# Fitting an antibody Fv to a bacterial Roadblock/LAMTOR2 protein

The starting design is an antibody Fv that sits along a helix and neighboring loops of a bacterial Roadblock/LAMTOR2 domain-containing protein.

Target: MLETLDRLKSSSGVLAVILTDLDGAILYTASDMDIAPPLVRGMILSFAGYMQQIVTQLDMGKLTEVDVETTTGRIMVVRTKDSVLSILTTRQSNLGIIRIAMGRALKDLSESA

Starting design: VH: QVQLQESGAEVMKPGASVKISCKATGYIFTLHQMEWMKQRPGGGLEYIGEINPLSGIKYYNEKFKGKATFTADTSSNTAYMQLSSLTSEDSAVYYCARLTPRGLYWGQGTTLTVSS VL: DIELTQSPATLSVTPGDSVSLSCRASQSVRKFLHWYQQKSHEPPRLLIKYASTLESGIPSRFSGSGSGTDFTLSINSVETEDFGMYFCGQFYELPLTFGGGTKLEIK

Computed backbone of the complex, before any changes:
Amino acid sequence: MLETLDRLKSSSGVLAVILTDLDGAILYTASDMDIAPPLVRGMILSFAGYMQQIVTQLDMGKLTEVDVETTTGRIMVVRTKDSVLSILTTRQSNLGIIRIAMGRALKDLSESA
Amino acid sequence: QVQLQESGAEVMKPGASVKISCKATGYIFTLHQMEWMKQRPGGGLEYIGEINPLSGIKYYNEKFKGKATFTADTSSNTAYMQLSSLTSEDSAVYYCARLTPRGLYWGQGTTLTVSS
Amino acid sequence: DIELTQSPATLSVTPGDSVSLSCRASQSVRKFLHWYQQKSHEPPRLLIKYASTLESGIPSRFSGSGSGTDFTLSINSVETEDFGMYFCGQFYELPLTFGGGTKLEIK
Repeated sequence: MLETLDRLKSSSGVLAVILTDLDGAILYTASDMDIAPPLVRGMILSFAGYMQQIVTQLDMGKLTEVDVETTTGRIMVVRTKDSVLSILTTRQSNLGIIRIAMGRALKDLSESA
Repeated sequence: QVQLQESGAEVMKPGASVKISCKATGYIFTLHQMEWMKQRPGGGLEYIGEINPLSGIKYYNEKFKGKATFTADTSSNTAYMQLSSLTSEDSAVYYCARLTPRGLYWGQGTTLTVSS
Repeated sequence: DIELTQSPATLSVTPGDSVSLSCRASQSVRKFLHWYQQKSHEPPRLLIKYASTLESGIPSRFSGSGSGTDFTLSINSVETEDFGMYFCGQFYELPLTFGGGTKLEIK
């Protein structure tokens, strides 16, 4: 699991990888960003919480994934059964390659649970 | 301007519980974590933990698990910290603070005195 | 937990002197270290963010340097309003931690 997340972080264009449990405890952090990891975690938790409220109000069940594109990069947040995986990337990153690496990490997290 | 207004000073007996409030104005309450710190007289700062006001997700420093409990009320933009089973070791100034990319913005502090 | 060790514990100086305060981390915090000033009965006041960036409204006689584990706060030509406590704090990982402080006092 740790090795899989390290490989994800090493993928070209990946700026940060943050894994938490559903209670927000940090399970893994690797970041090249100029913003402190506890702050990035907090911002992502606020964002995901707001999105979950919208999903609930629209009667669309439980939030599983958010993919946000900005002018400089992407924020991708995936909720598993017992964890939340967050990935921040540059805009020029190869999304296909990153999603393959994400898929492998998510599979390992599911099998380890 | 950002303001964090804490509740007033408290004098409590050992074994009691106390709830300290922190009312936020001047920013969007749900976009920022609320941090809590303890400072005993002549002592350094200790981090108690934080709450995300929107999600309700909390982090507690291990030293304060079982001692501190965080809640937040988004309708009143107020965060709360409850301290249980008070002892003289809990006598301190307690700060709420807003964590931002530019640093911490602090409340004025709440002095708690626990005495027989 | 990342331990921050400040030295010296007390620094006695005359106004006009230049001083340096040290903060050492038990493991790298990269640049995610802030410096605070605290006067009696007041909350801490942010001076330097991200090891070296001067907070808006703070006099230019304050400066910060370092990264990783070794950090320095410098005050060029101490003024009478500068006396008080100085803390470093790391925002690299939870739990957030703070140094024990350096007291800057008049000689």

Every structure and effect here comes from prediction, with no binding measurements behind it. Residues are numbered sequentially along each chain, not by an antibody scheme.

The heavy chain covers the helix. Heavy-chain E50 forms a salt bridge with target R41, N52 hydrogen-bonds to target G42 and S46, and L54 rests on target G49 and Y50. The light chain holds the loop before the helix: its R30 hydrogen-bonds to the target backbone, K31 pairs with target D34, and F32 lies across target D34, I35 and A36.

Each trial mutates the running best and is compared with it.

## Trial 1: heavy-chain Q33T + Y59F, light-chain Y50W

This combination is predicted to be harmless, with no gain. The shorter heavy-chain T33 mostly loses glutamine's packing on target G42, and F59, like the tyrosine, only grazes target R41. The larger light-chain W50 reaches target A36, so a loss and a gain may cancel.

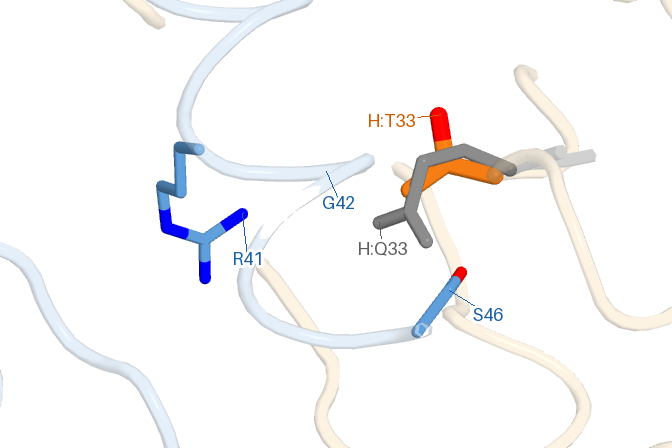
Heavy-chain Q33T near target R41, G42 and S46, with the old side chain gray, the new one orange and the target blue. These views use one predicted model apiece and draw its polar contacts as dashes; the discussion ignores those that don't recur across predictions.

## Trial 2: heavy-chain T30V + E50D

The predicted effect is neutral. Heavy-chain position 30 gives up its backbone hydrogen bond to target S46, but neighboring L31 makes one instead. D50 keeps the salt bridge with target R41, suggesting that a shorter acid can do the job.

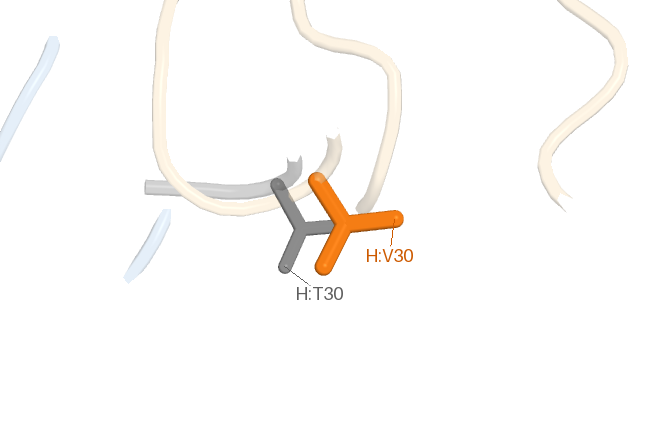
Heavy-chain T30V, with no target residue close enough to draw.

## Trial 3: heavy-chain L31R, light-chain F32M + Y92P

Together these are expected to reduce affinity sharply. Light-chain F32 and Y92 had laid aromatic rings over target D34 through P37, while heavy-chain L31 only brushed target S46. Losing both rings is a plausible cause, but the variant cannot be placed reliably enough to check.

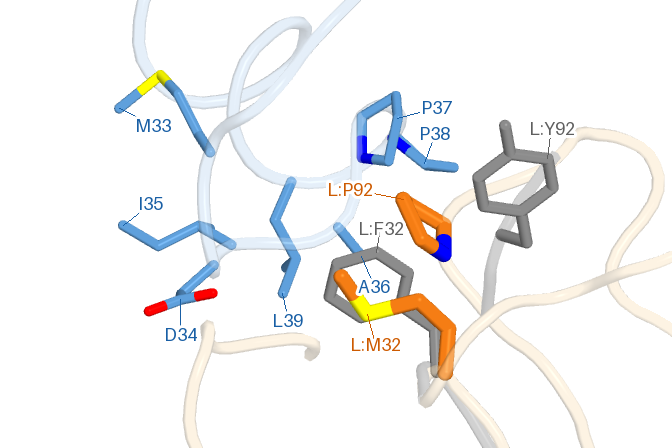
Light-chain F32M + Y92P, overlaid on the earlier pose beside target M33 through L39.

## Trial 4: heavy-chain T30K + T100P

This pair is predicted to be very harmful, and the binder's position becomes uncertain. Heavy-chain T30 had a backbone hydrogen bond to target S46, and T100 was at the fringe of target L39. Proline may distort CDR-H3, or the long, charged lysine may fit poorly beside the helix.

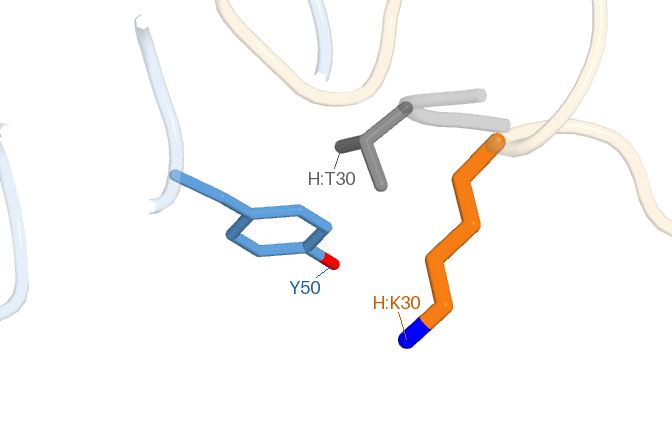
Heavy-chain T30K beside target Y50.

## Trial 5: heavy-chain N52F + S55V

Little change in affinity is expected. Heavy-chain F52 trades asparagine's hydrogen bonds for packing on target R41 and G42, V55 settles against target G49, and Q33 loses its packing on G42. New nonpolar contact may make up for the lost polar bonds.

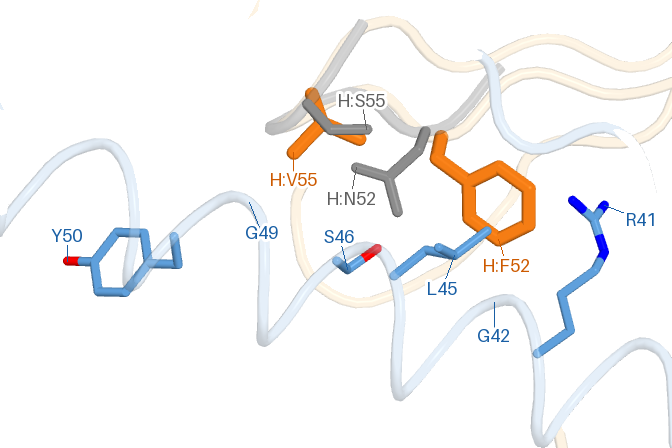
Heavy-chain N52F + S55V along target R41, G42, L45, S46, G49 and Y50.

## Trial 6: heavy-chain N52Q + P101K, light-chain L94I

These mutations are predicted to be harmless but no help. Heavy-chain Q52 keeps the hydrogen bond to target S46 and loses the one to G42, while K101 packs on target L39. Light-chain I94 retains target P38 but lets go of I26 and R41. The contacts shift without apparent profit.

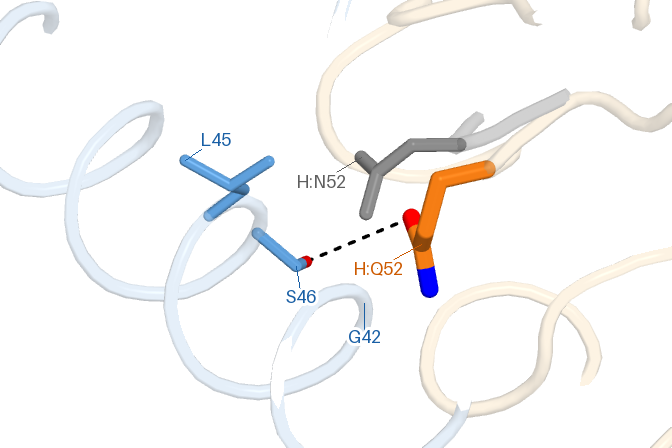
Heavy-chain N52Q near target G42, L45 and S46.

## Trial 7: heavy-chain E50L, light-chain R30K

Here the predicted effect is negative, and no dependable arrangement emerges. Leucine cannot replace the salt bridge from heavy-chain E50 to target R41. Lysine keeps the charge of light-chain R30 but lacks the forked tip that can span backbone groups such as those of target S31 and M33. Either could be responsible.

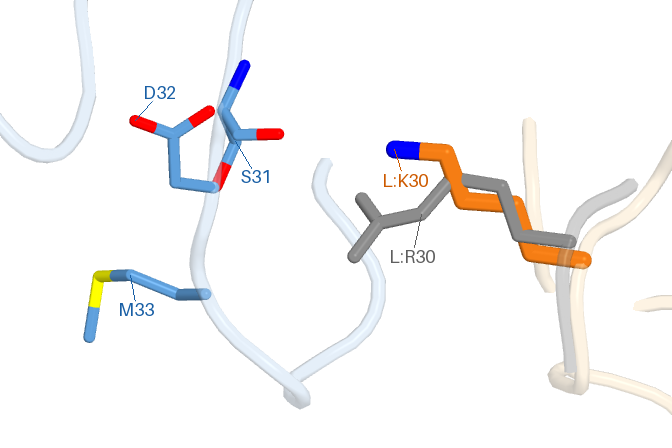
Light-chain R30K near target S31, D32 and M33.

## Trial 8: heavy-chain N52Q

Alone, N52Q is expected to leave affinity about the same. The longer amide packs on target S46 without asparagine's hydrogen bonds, while heavy-chain Q33 gains a bond to the backbone of target P38. Those original bonds again look replaceable.

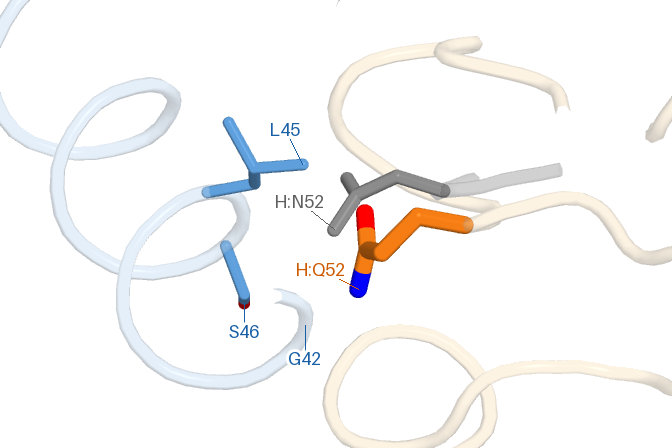
Heavy-chain N52Q beside target G42, L45 and S46.

## Trial 9: heavy-chain E50F + N52P, light-chain E93Y

The predicted effect is strongly negative, with no trustworthy model of the complex. Heavy-chain F50 offers target R41 no counter-charge, and P52 removes the amide that bonded to target G42 and S46 while constraining CDR-H2. Light-chain E93 had hardly met target P38. The shared feature with trial 7 is the missing acid, though neither trial isolates it.

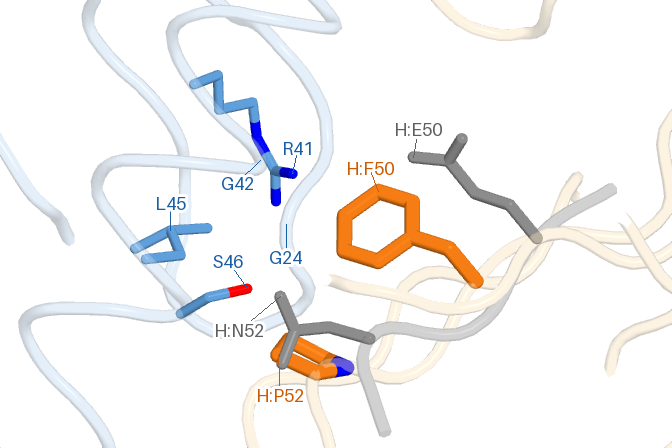
Heavy-chain E50F + N52P near target G24, R41, G42, L45 and S46.

## Trial 10: heavy-chain S55L

S55L is expected to enhance affinity. Serine scarcely reached the helix, whereas leucine packs on target L45, a natural hydrophobic partner. Heavy-chain H32 also gains target M43, although N52 and I57 lose L45 and L99 loses target L39. The longer reach at position 55 probably outweighs those losses, and this becomes the running best.

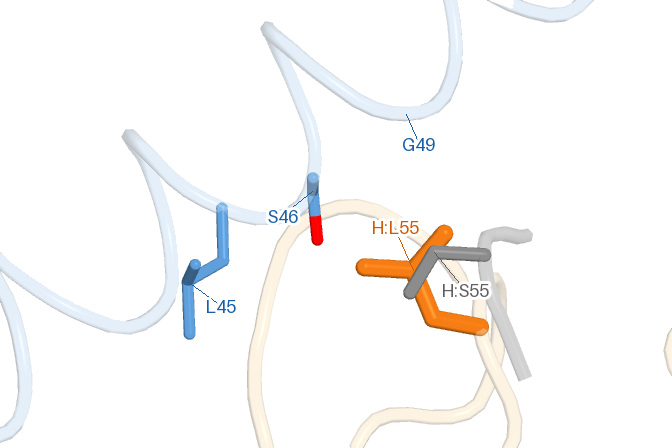
Heavy-chain S55L beside target L45, S46 and G49.

## Trial 11: heavy-chain H32Y + L55Q

This pair is predicted to be helpful. Heavy-chain Y32 packs on target L39 and M43, as histidine did, but with a larger ring. Q55 exchanges leucine's packing for a hydrogen bond to the backbone of target L45 and contact with G49, where the lack of a side chain leaves the helix accessible. Heavy-chain I57 and L99 recover their lost packing. The credit cannot be divided, and both mutations carry forward.

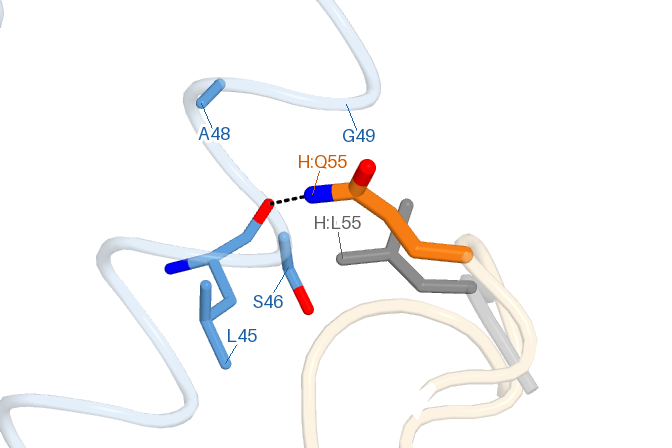
Heavy-chain L55Q near target L45, S46, A48 and G49.

## Trial 12: heavy-chain L31I + T100S + G103D

A large drop in affinity is expected. Heavy-chain I31 keeps the backbone hydrogen bond to target S46 but loses the one to Y50, and S100 stays marginal to target L39. Position 103 has no lasting target contact before or after. Yet heavy-chain Y32, Q55 and I57 all lose packing, while P101 gains target V40. Replacing a flexible glycine may reshape CDR-H3 and shift the binder.

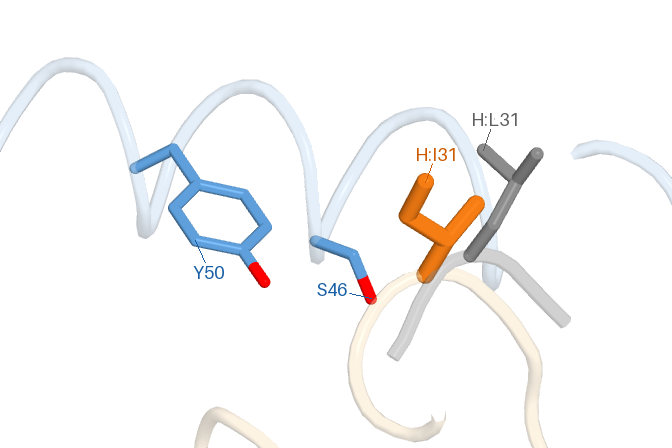
Heavy-chain L31I near target S46 and Y50.

## Trial 13: heavy-chain Q55V + G103D, light-chain F32Y

The combination is predicted to be very harmful. Heavy-chain V55 cannot make glutamine's hydrogen bond to target L45, and light-chain Y32 loses packing on target D34. Heavy-chain D103 again stays off the target. As in trial 12, heavy-chain P101 meets target V40 while Y32 and I57 lose contacts, which casts suspicion on the shared G103D.

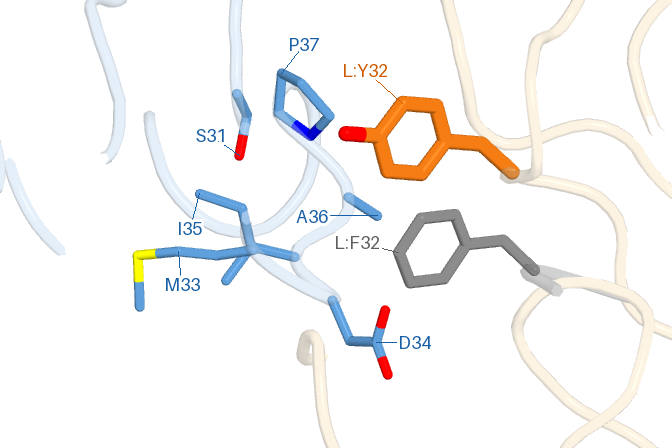
Light-chain F32Y near target S31 and M33 through P37.

## Trial 14: heavy-chain L31I + T100S + R102S

For this set, the predicted effect is positive. Heavy-chain I31 and S100 behave as in trial 12, and position 102 makes no persistent target contact as arginine or serine, so the contacts do not explain the gain. The trials differ only in carrying R102S or G103D, which suggests that this part of CDR-H3 matters indirectly. All three mutations join the running best.

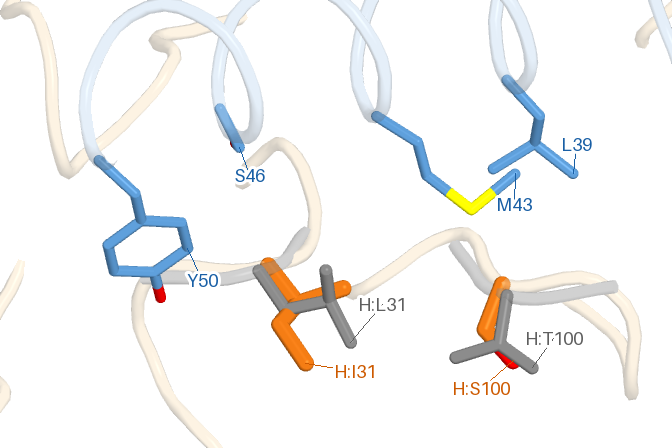
Heavy-chain L31I + T100S near target L39, M43, S46 and Y50.

## Trial 15: light-chain F32Y

By itself, F32Y is expected to reduce affinity. The ring still covers target D34 through P37, and tyrosine adds a hydrogen bond to the backbone of target M33. However, light-chain R30 loses its own bond to M33. The new hydroxyl may simply displace a better partner, and F32 stays.

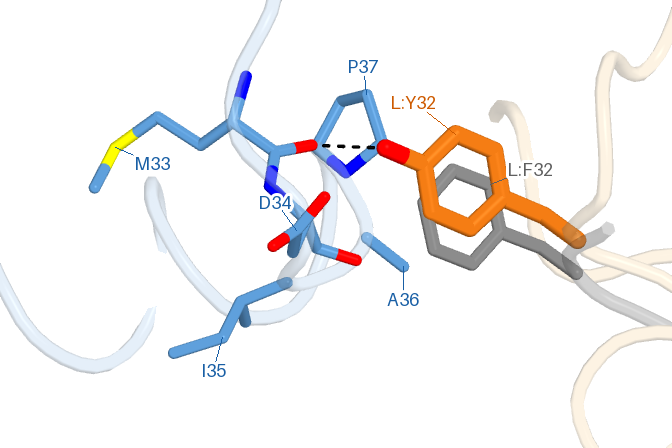
Light-chain F32Y beside target M33 through P37.

## The final design

The best design comes from trial 14 and carries heavy-chain L31I + H32Y + S55Q + T100S + R102S, with the light chain unchanged. Its predicted affinity is far better than the start's, though the modelled interface is only moderately certain.

Final design: VH: QVQLQESGAEVMKPGASVKISCKATGYIFTIYQMEWMKQRPGGGLEYIGEINPLQGIKYYNEKFKGKATFTADTSSNTAYMQLSSLTSEDSAVYYCARLSPSGLYWGQGTTLTVSS VL: DIELTQSPATLSVTPGDSVSLSCRASQSVRKFLHWYQQKSHEPPRLLIKYASTLESGIPSRFSGSGSGTDFTLSINSVETEDFGMYFCGQFYELPLTFGGGTKLEIK

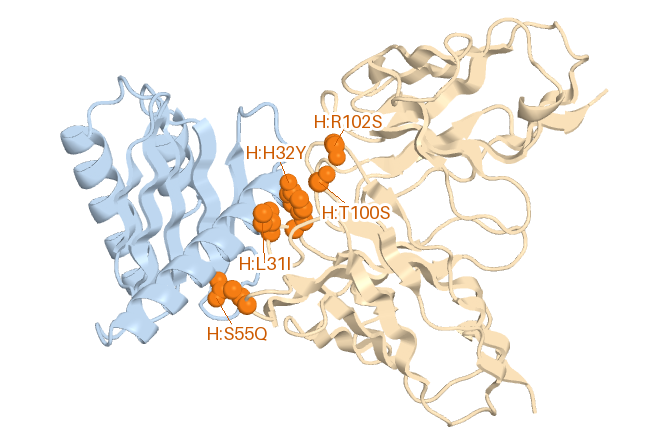
The final complex, with the target pale blue, the binder pale orange and the mutated side chains as orange spheres.

## What this target wants

Along the helix, the predictions favor an acid at heavy-chain 50 facing target R41, and a side chain at heavy-chain 55 long enough to reach target L45. The best design uses glutamine there, together with tyrosine at heavy-chain 32 over target L39 and M43. Nonpolar heavy-chain L54, I57, L99 and P101 supply packing, and the backbone at positions 30 and 31 bonds to target S46. Heavy-chain 52 accepts asparagine, glutamine or, alongside V55, phenylalanine.

At the loop and the start of the helix, they favor keeping light-chain R30 for the target backbone, K31 for target D34, and the rings of F32 and Y92 for D34 through P37.

The clearest mutation to avoid is light-chain F32Y, despite its new hydrogen bond. On evidence from combinations only, the predictions also disfavor nonpolar residues at heavy-chain 50, aspartate in place of heavy-chain G103, and new prolines at heavy-chain 52 or 100 or light-chain 92.